Q: The target is a tRNA (cytidine(34)-2'-O)-methyltransferase from a Paracoccaceae bacterium: MTRKLHLAAFQTDFAHNLGSMIRLCACFGVTLDIIEPCGFPLSQKSLKEAALDYSDQCEMILHSDWSEFKEYSKNRRLILLSTKAKRSLWDFNFNLNDTLIMGRETQGVPDYVLDQCDSAVTIPMPGGGRSLNVAISAGIAISEATRKLKFK

The starting design is a 68-residue minibinder: NSGKTPAEIEREIRRATRRWEAATDRFAEAAYKMRNEPPTLELIDEAESALEVVLDRFDELVAAKRLR

Computed backbone of the complex, before any changes:
Amino acid sequence: MTRKLHLAAFQTDFAHNLGSMIRLCACFGVTLDIIEPCGFPLSQKSLKEAALDYSDQCEMILHSDWSEFKEYSKNRRLILLSTKAKRSLWDFNFNLNDTLIMGRETQGVPDYVLDQCDSAVTIPMPGGGRSLNVAISAGIAISEATRKLKFK
Amino acid sequence: NSGKTPAEIEREIRRATRRWEAATDRFAEAAYKMRNEPPTLELIDEAESALEVVLDRFDELVAAKRLR
Repeated sequence: MTRKLHLAAFQTDFAHNLGSMIRLCACFGVTLDIIEPCGFPLSQKSLKEAALDYSDQCEMILHSDWSEFKEYSKNRRLILLSTKAKRSLWDFNFNLNDTLIMGRETQGVPDYVLDQCDSAVTIPMPGGGRSLNVAISAGIAISEATRKLKFK
Repeated sequence: NSGKTPAEIEREIRRATRRWEAATDRFAEAAYKMRNEPPTLELIDEAESALEVVLDRFDELVAAKRLR
């Protein structure tokens, strides 16, 4: 059992956003699960280009589809970050077994993915501010999870 | 390897580490404000700017380590 947070990028639409998540995971010491198909060609060459200087700083695992990721993650708790969720990120108790799932930039995740997640959380935006981009959303969630795991 | 001595390289690594750690602390502080306050545009912009600095300082740290 891995005692390390994972970030999972579900079928990311844009290479720039995947690159941002790779940077984020390298920076915070989080393993990145990449769930294909992405909205852009993903090959060893394109992944190296998206990762640039971070490929040796971030453990990245490619999964050909949701089913492969689900089998890989069968002993992990799956936590979807979604604007549609009702549970606040700030009230959620994270475990070292957790995988935080980021959906597609504009479409999130399909219902069959949502139905297979153990929980869903949101960053509350009661003032009606703007949408958070995927990197800031993931960064806030990873920072909070790390903070809570450090103080347990 | 770049014409720098090992001592110069280690100094650069220490400096980059301190800057990265400081940036990480500032991001954690900005994100924590969102827990205690409704996220305004100003708080969101502050957190996004702080995160970008964290990522930039990490890039600098990686580059310094690669001089070894």

What is the site like?

A: Two binder helices cover a largely hydrophobic patch around target C27, F28, I136 and I140, bordered by target R23, D53 and R130. All structures and binding effects here are computed, not measured.

Q: What does E48->D + D59->F do to the binder?

A: It is predicted to weaken binding greatly. The shorter D48 loses the salt bridge to target R130, and F59 gives up the one to target R23, merely resting against target Y54. Neighbouring bridges from binder D45 and D56 also disappear.

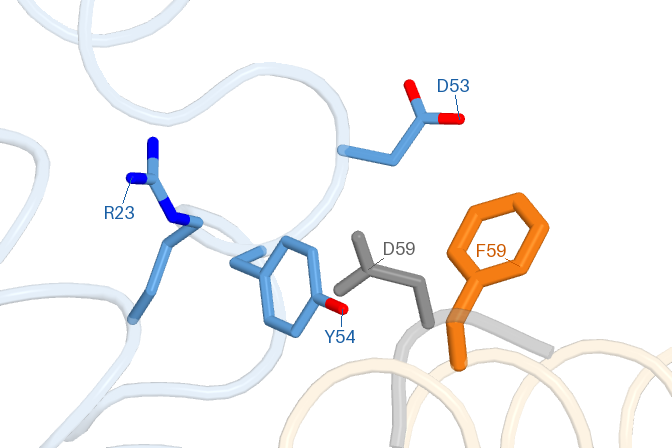
D59->F is shown near target R23 and Y54, with the old side chain gray, the new one orange and target residues blue. Dashes in these pictures mark polar contacts in a single prediction; some don't hold up in repeat predictions, and the text doesn't count them.

Q: And L41->E + R66->K?

A: Predicted binding is about the same, so the start remains the running best. E41 adds a salt bridge to target R130 while K66 lets go of target D53, and the two may cancel.

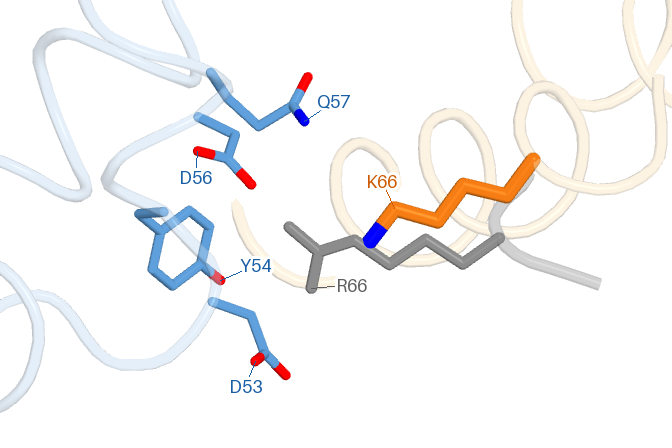
R66->K is shown near target D53.

Q: What about R35->L + E48->Y + L55->D?

A: The modelled interaction gets far weaker, and the binder cannot be placed reliably. Removing an acid beside target R130 and putting a charge where leucine met target C27 are plausible causes.

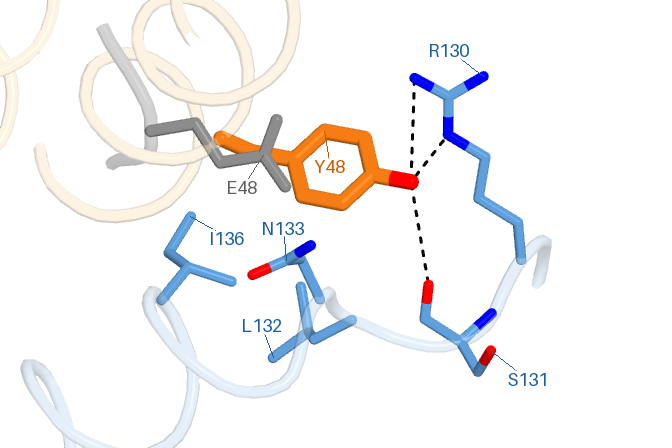
E48->Y is shown near target R130 and I136.

Q: How does M34->F + I44->R + D59->N fare?

A: It is predicted to be very harmful, with no dependable arrangement to inspect. Possibly R44 is repelled by target R130, while neutral N59 cannot keep the salt bridge to target R23.

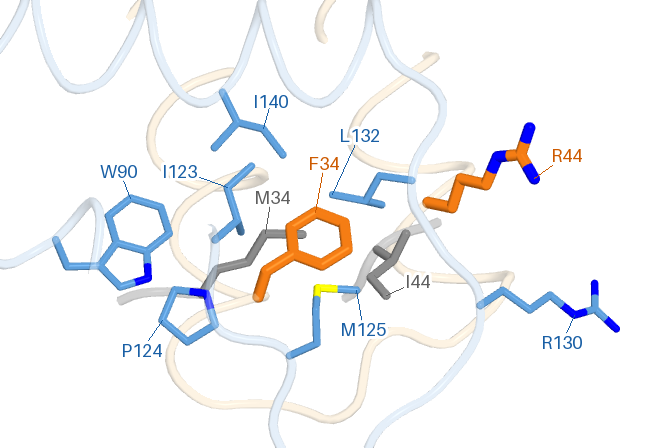
M34->F + I44->R is shown near target M125, R130 and I140.

Q: And T24->I + L41->E + L51->F?

A: This variant is predicted to bind more tightly and becomes the running best. I24 reaches target F28, where threonine had no lasting contact. E41 pairs with target R130, and F51 touches target A135 as well as I136. Both hydrophobic coverage and charge pairing may contribute.

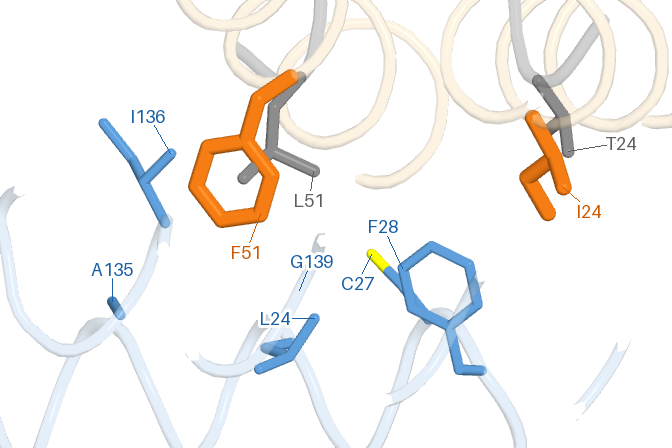
T24->I + L51->F is shown near target F28, A135 and I136.

Q: What about V54->R + R66->K?

A: It is predicted to bind more weakly. R54 extends from target C27 to F28, while binder W20 and I24 lose their hold there, suggesting that a long, charged side chain disturbs this patch. K66 keeps only the salt bridge to target D53.

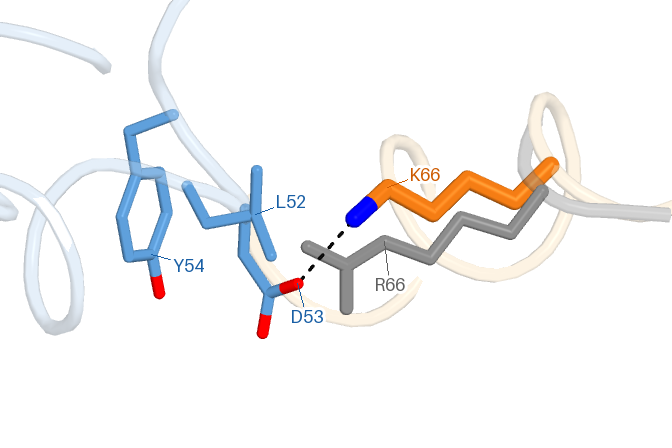
R66->K is shown beside target D53 and Y54.

Q: And A31->W + F51->I?

A: Predicted binding weakens sharply. W31 meets target W90, E144 and R147 instead of I140, and I51 shifts from target A135 and I136 to L24 and F28. The bulky tryptophan may reseat the helices.

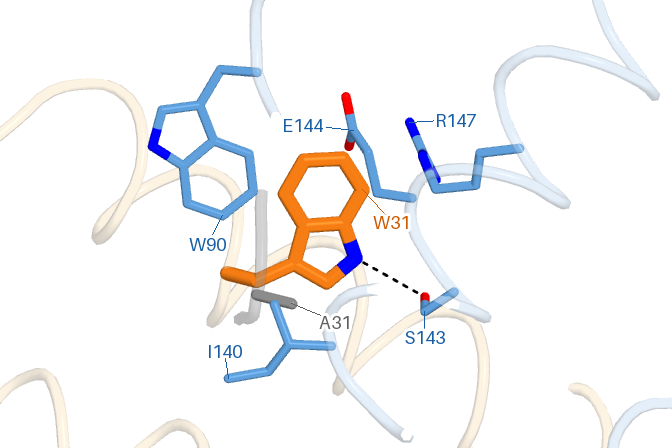
A31->W is shown among target W90, I140 and R147.

Q: What does P39->S + V54->W do?

A: The modelled interaction gets weaker. S39 touches target M125 instead of P126. W54 spreads across target L24, C27 and F28, and binder I24 again loses target F28, perhaps through crowding.

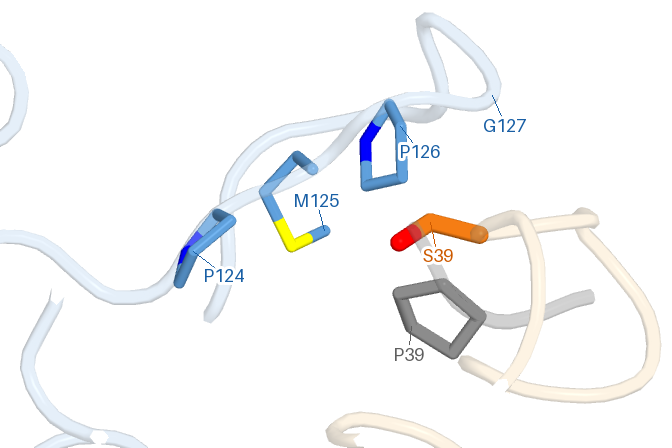
P39->S is shown beside target M125 and P126.

Q: And F51->I + F58->H?

A: The pair is predicted to be very harmful. I51 again leaves target A135 and I136. H58 retains most of the ring's contacts and hydrogen bonds to target Q57, but may be too polar for target A26 and C27.

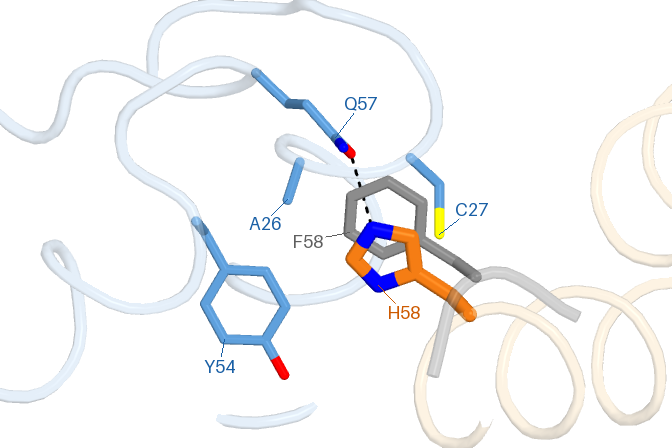
F58->H is shown near target A26, C27 and Q57.

Q: How about Y32->D + P38->K + V62->N?

A: It is predicted to weaken binding. D32 and K38 lose contact with target R147 and P126, respectively. N62 trades contact with target D53 for a hydrogen bond to target Q57, apparently too little compensation.

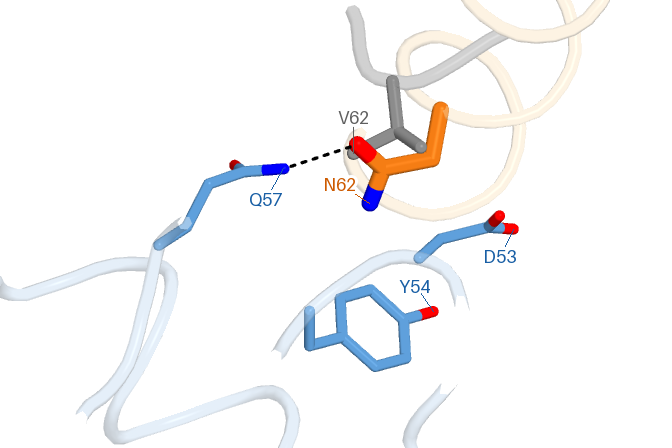
V62->N is shown near target D53, Y54 and Q57.

Q: And R35->A + F51->H?

A: Binding is predicted to be much weaker, with no trustworthy placement. Alanine probably cannot reach target W90 as arginine did, and histidine may suit the nonpolar target A135 and I136 poorly.

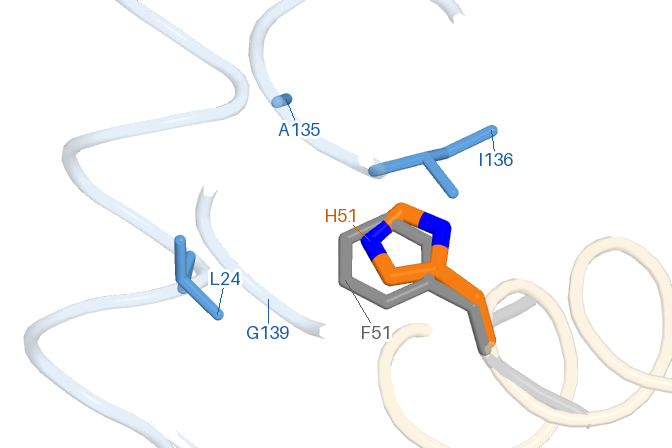
F51->H is laid onto the earlier design's pose near target A135 and I136.

Q: What about L43->E + L67->Q?

A: It is predicted to strengthen binding, and both mutations join the running best. Neither position steadily touches the target before or after, so the contacts do not explain the gain.

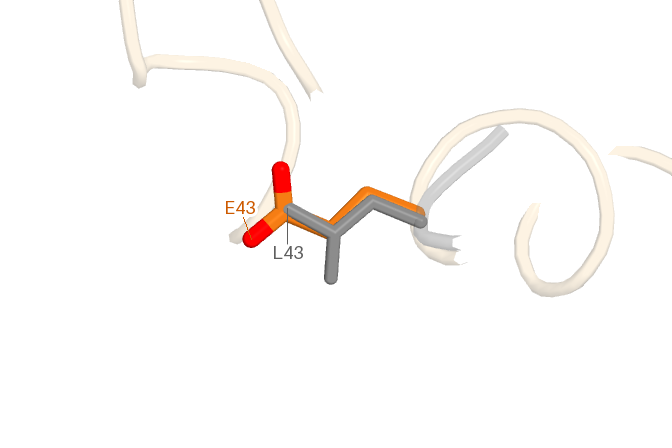
L43->E is shown with no target residue close enough to draw.

Q: And E41->K + E48->Q + L55->Q?

A: This variant is predicted to bind more weakly. K41 and Q48 both forfeit salt bridges to target R130, a likely cost. Q55 stays against target R23 but exchanges target S20 for C27.

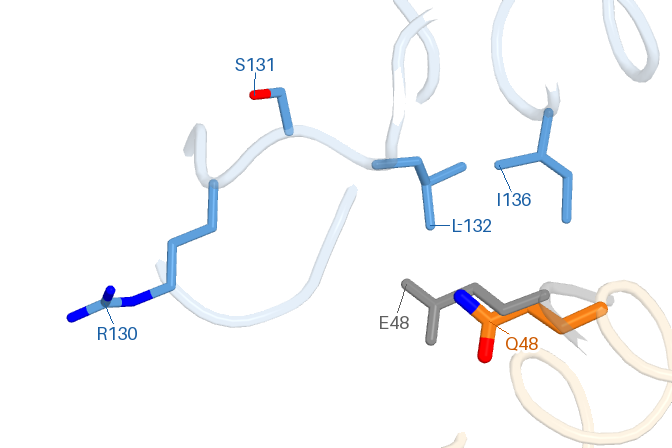
E48->Q is shown near target R130 and I136.

Q: How does E41->L + F51->L + V54->A fare?

A: It is predicted to be harmless but no better, so the running best stays. L41 touches target R130 without a salt bridge, L51 lies against target L24, F28 and I136, and A54 only grazes target C27. New contacts, including binder W20's hydrogen bond to the target C27 backbone, may offset the losses.

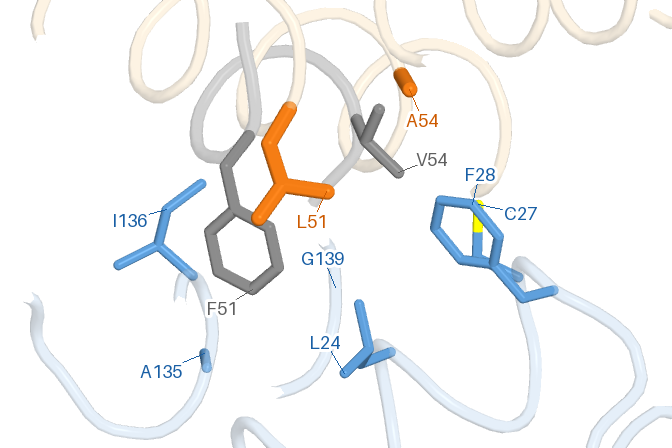
F51->L + V54->A is shown near target L24, C27 and I136.

Q: And E48->N + F51->I + L55->P?

A: The modelled interaction gets much weaker. N48 loses its bridge to target R130, I51 loses target A135, and P55 loses target S20. Proline may also distort the binder's second helix.

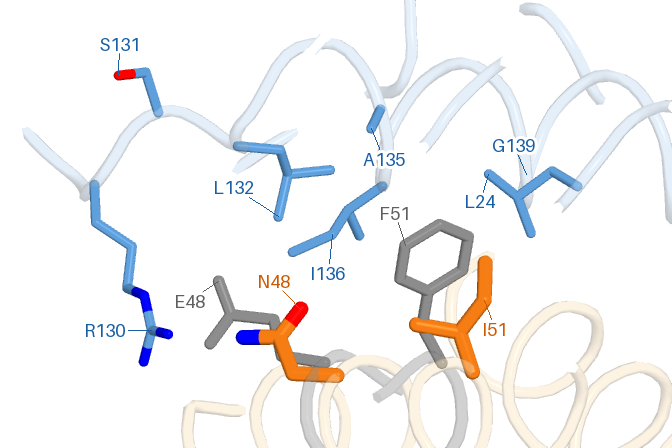
E48->N + F51->I is shown near target R130, A135 and I136.

Q: What about A31->G + E41->M + D59->N?

A: It is predicted to be harmful. G31 scarcely reaches target I140, M41 touches target R130 without pairing charges, and N59 swaps its bridge to target R23 for a hydrogen bond to target Y54. Any of these could contribute.

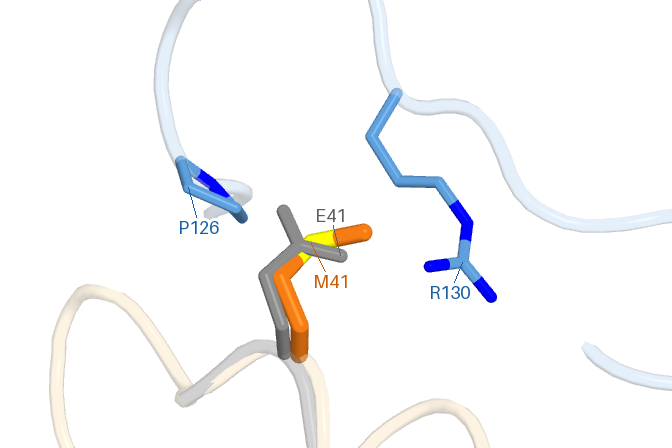
E41->M is shown beside target P126 and R130.

Q: And M34->R + P39->N?

A: Predicted binding weakens greatly, leaving the binder's position uncertain. M34 lay against target W90 and I140, and P39 against target P126, so polar replacements plausibly spoil that nonpolar fit.

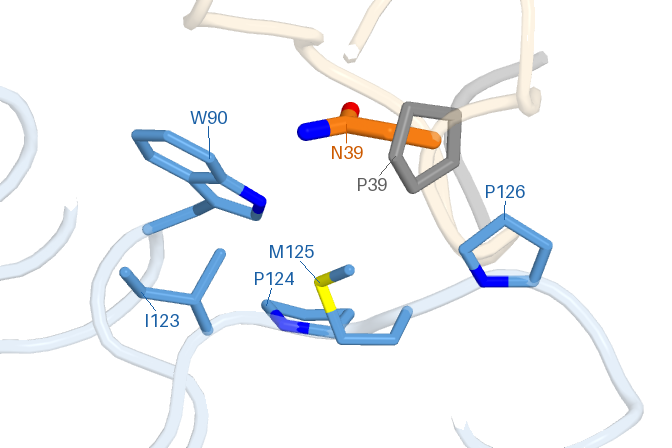
P39->N is shown near target M125 and P126.

Q: What does W20->Y + E48->Q do?

A: It is predicted to weaken binding. Y20 stays on target C27 and adds a hydrogen bond to its backbone. Q48 keeps its packing but only hydrogen bonds to target R130, which suggests the charge matters, though the smaller ring at binder position 20 may matter too.

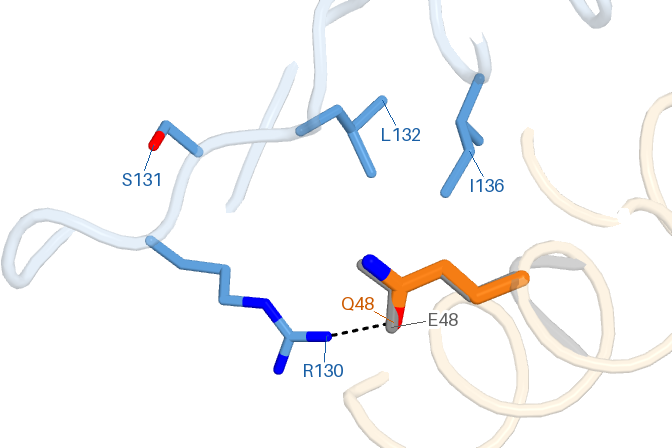
E48->Q is shown beside target R130, L132 and I136.

Q: Which design comes out best?

A: The one carrying T24->I + L41->E + L43->E + L51->F + L67->Q, which has a confidently modelled interface and is predicted to bind far more tightly than the start: NSGKTPAEIEREIRRATRRWEAAIDRFAEAAYKMRNEPPTEEEIDEAESAFEVVLDRFDELVAAKRQR

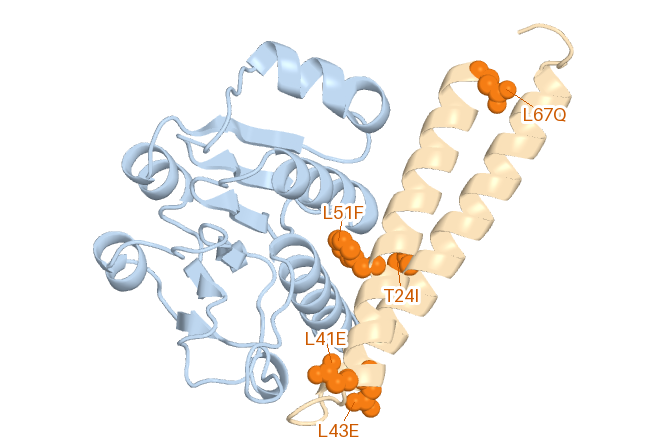
The whole final complex is shown with the target pale blue, the binder pale orange and side chains that differ from the start as orange spheres.

Q: What does this target want from a binder?

A: The predictions favor a hydrophobic centre flanked by acids, though every variant combines mutations, so individual roles are inferred. Binder W20, I24, F27, F51 and F58 cover the target helices around C27, F28 and I136. Binder M34, R35, P38 and P39 extend that surface to target W90 and P126. On the binder, position 51 appears to suit phenylalanine or leucine, position 31 alanine, and position 54 something small, such as valine or alanine.

At the edges, the predictions favor binder E48 facing target R130 and binder D59 facing target R23, whereas the bridge from binder E41 seems dispensable. They also favor the polar pair E43 and Q67 on the binder, away from the interface.

They disfavor variants that shorten or neutralize binder E48, remove the charge at 59, add bulk at 31 or 54, put isoleucine at 51 or proline at 55, or bring polar side chains into the hydrophobic centre.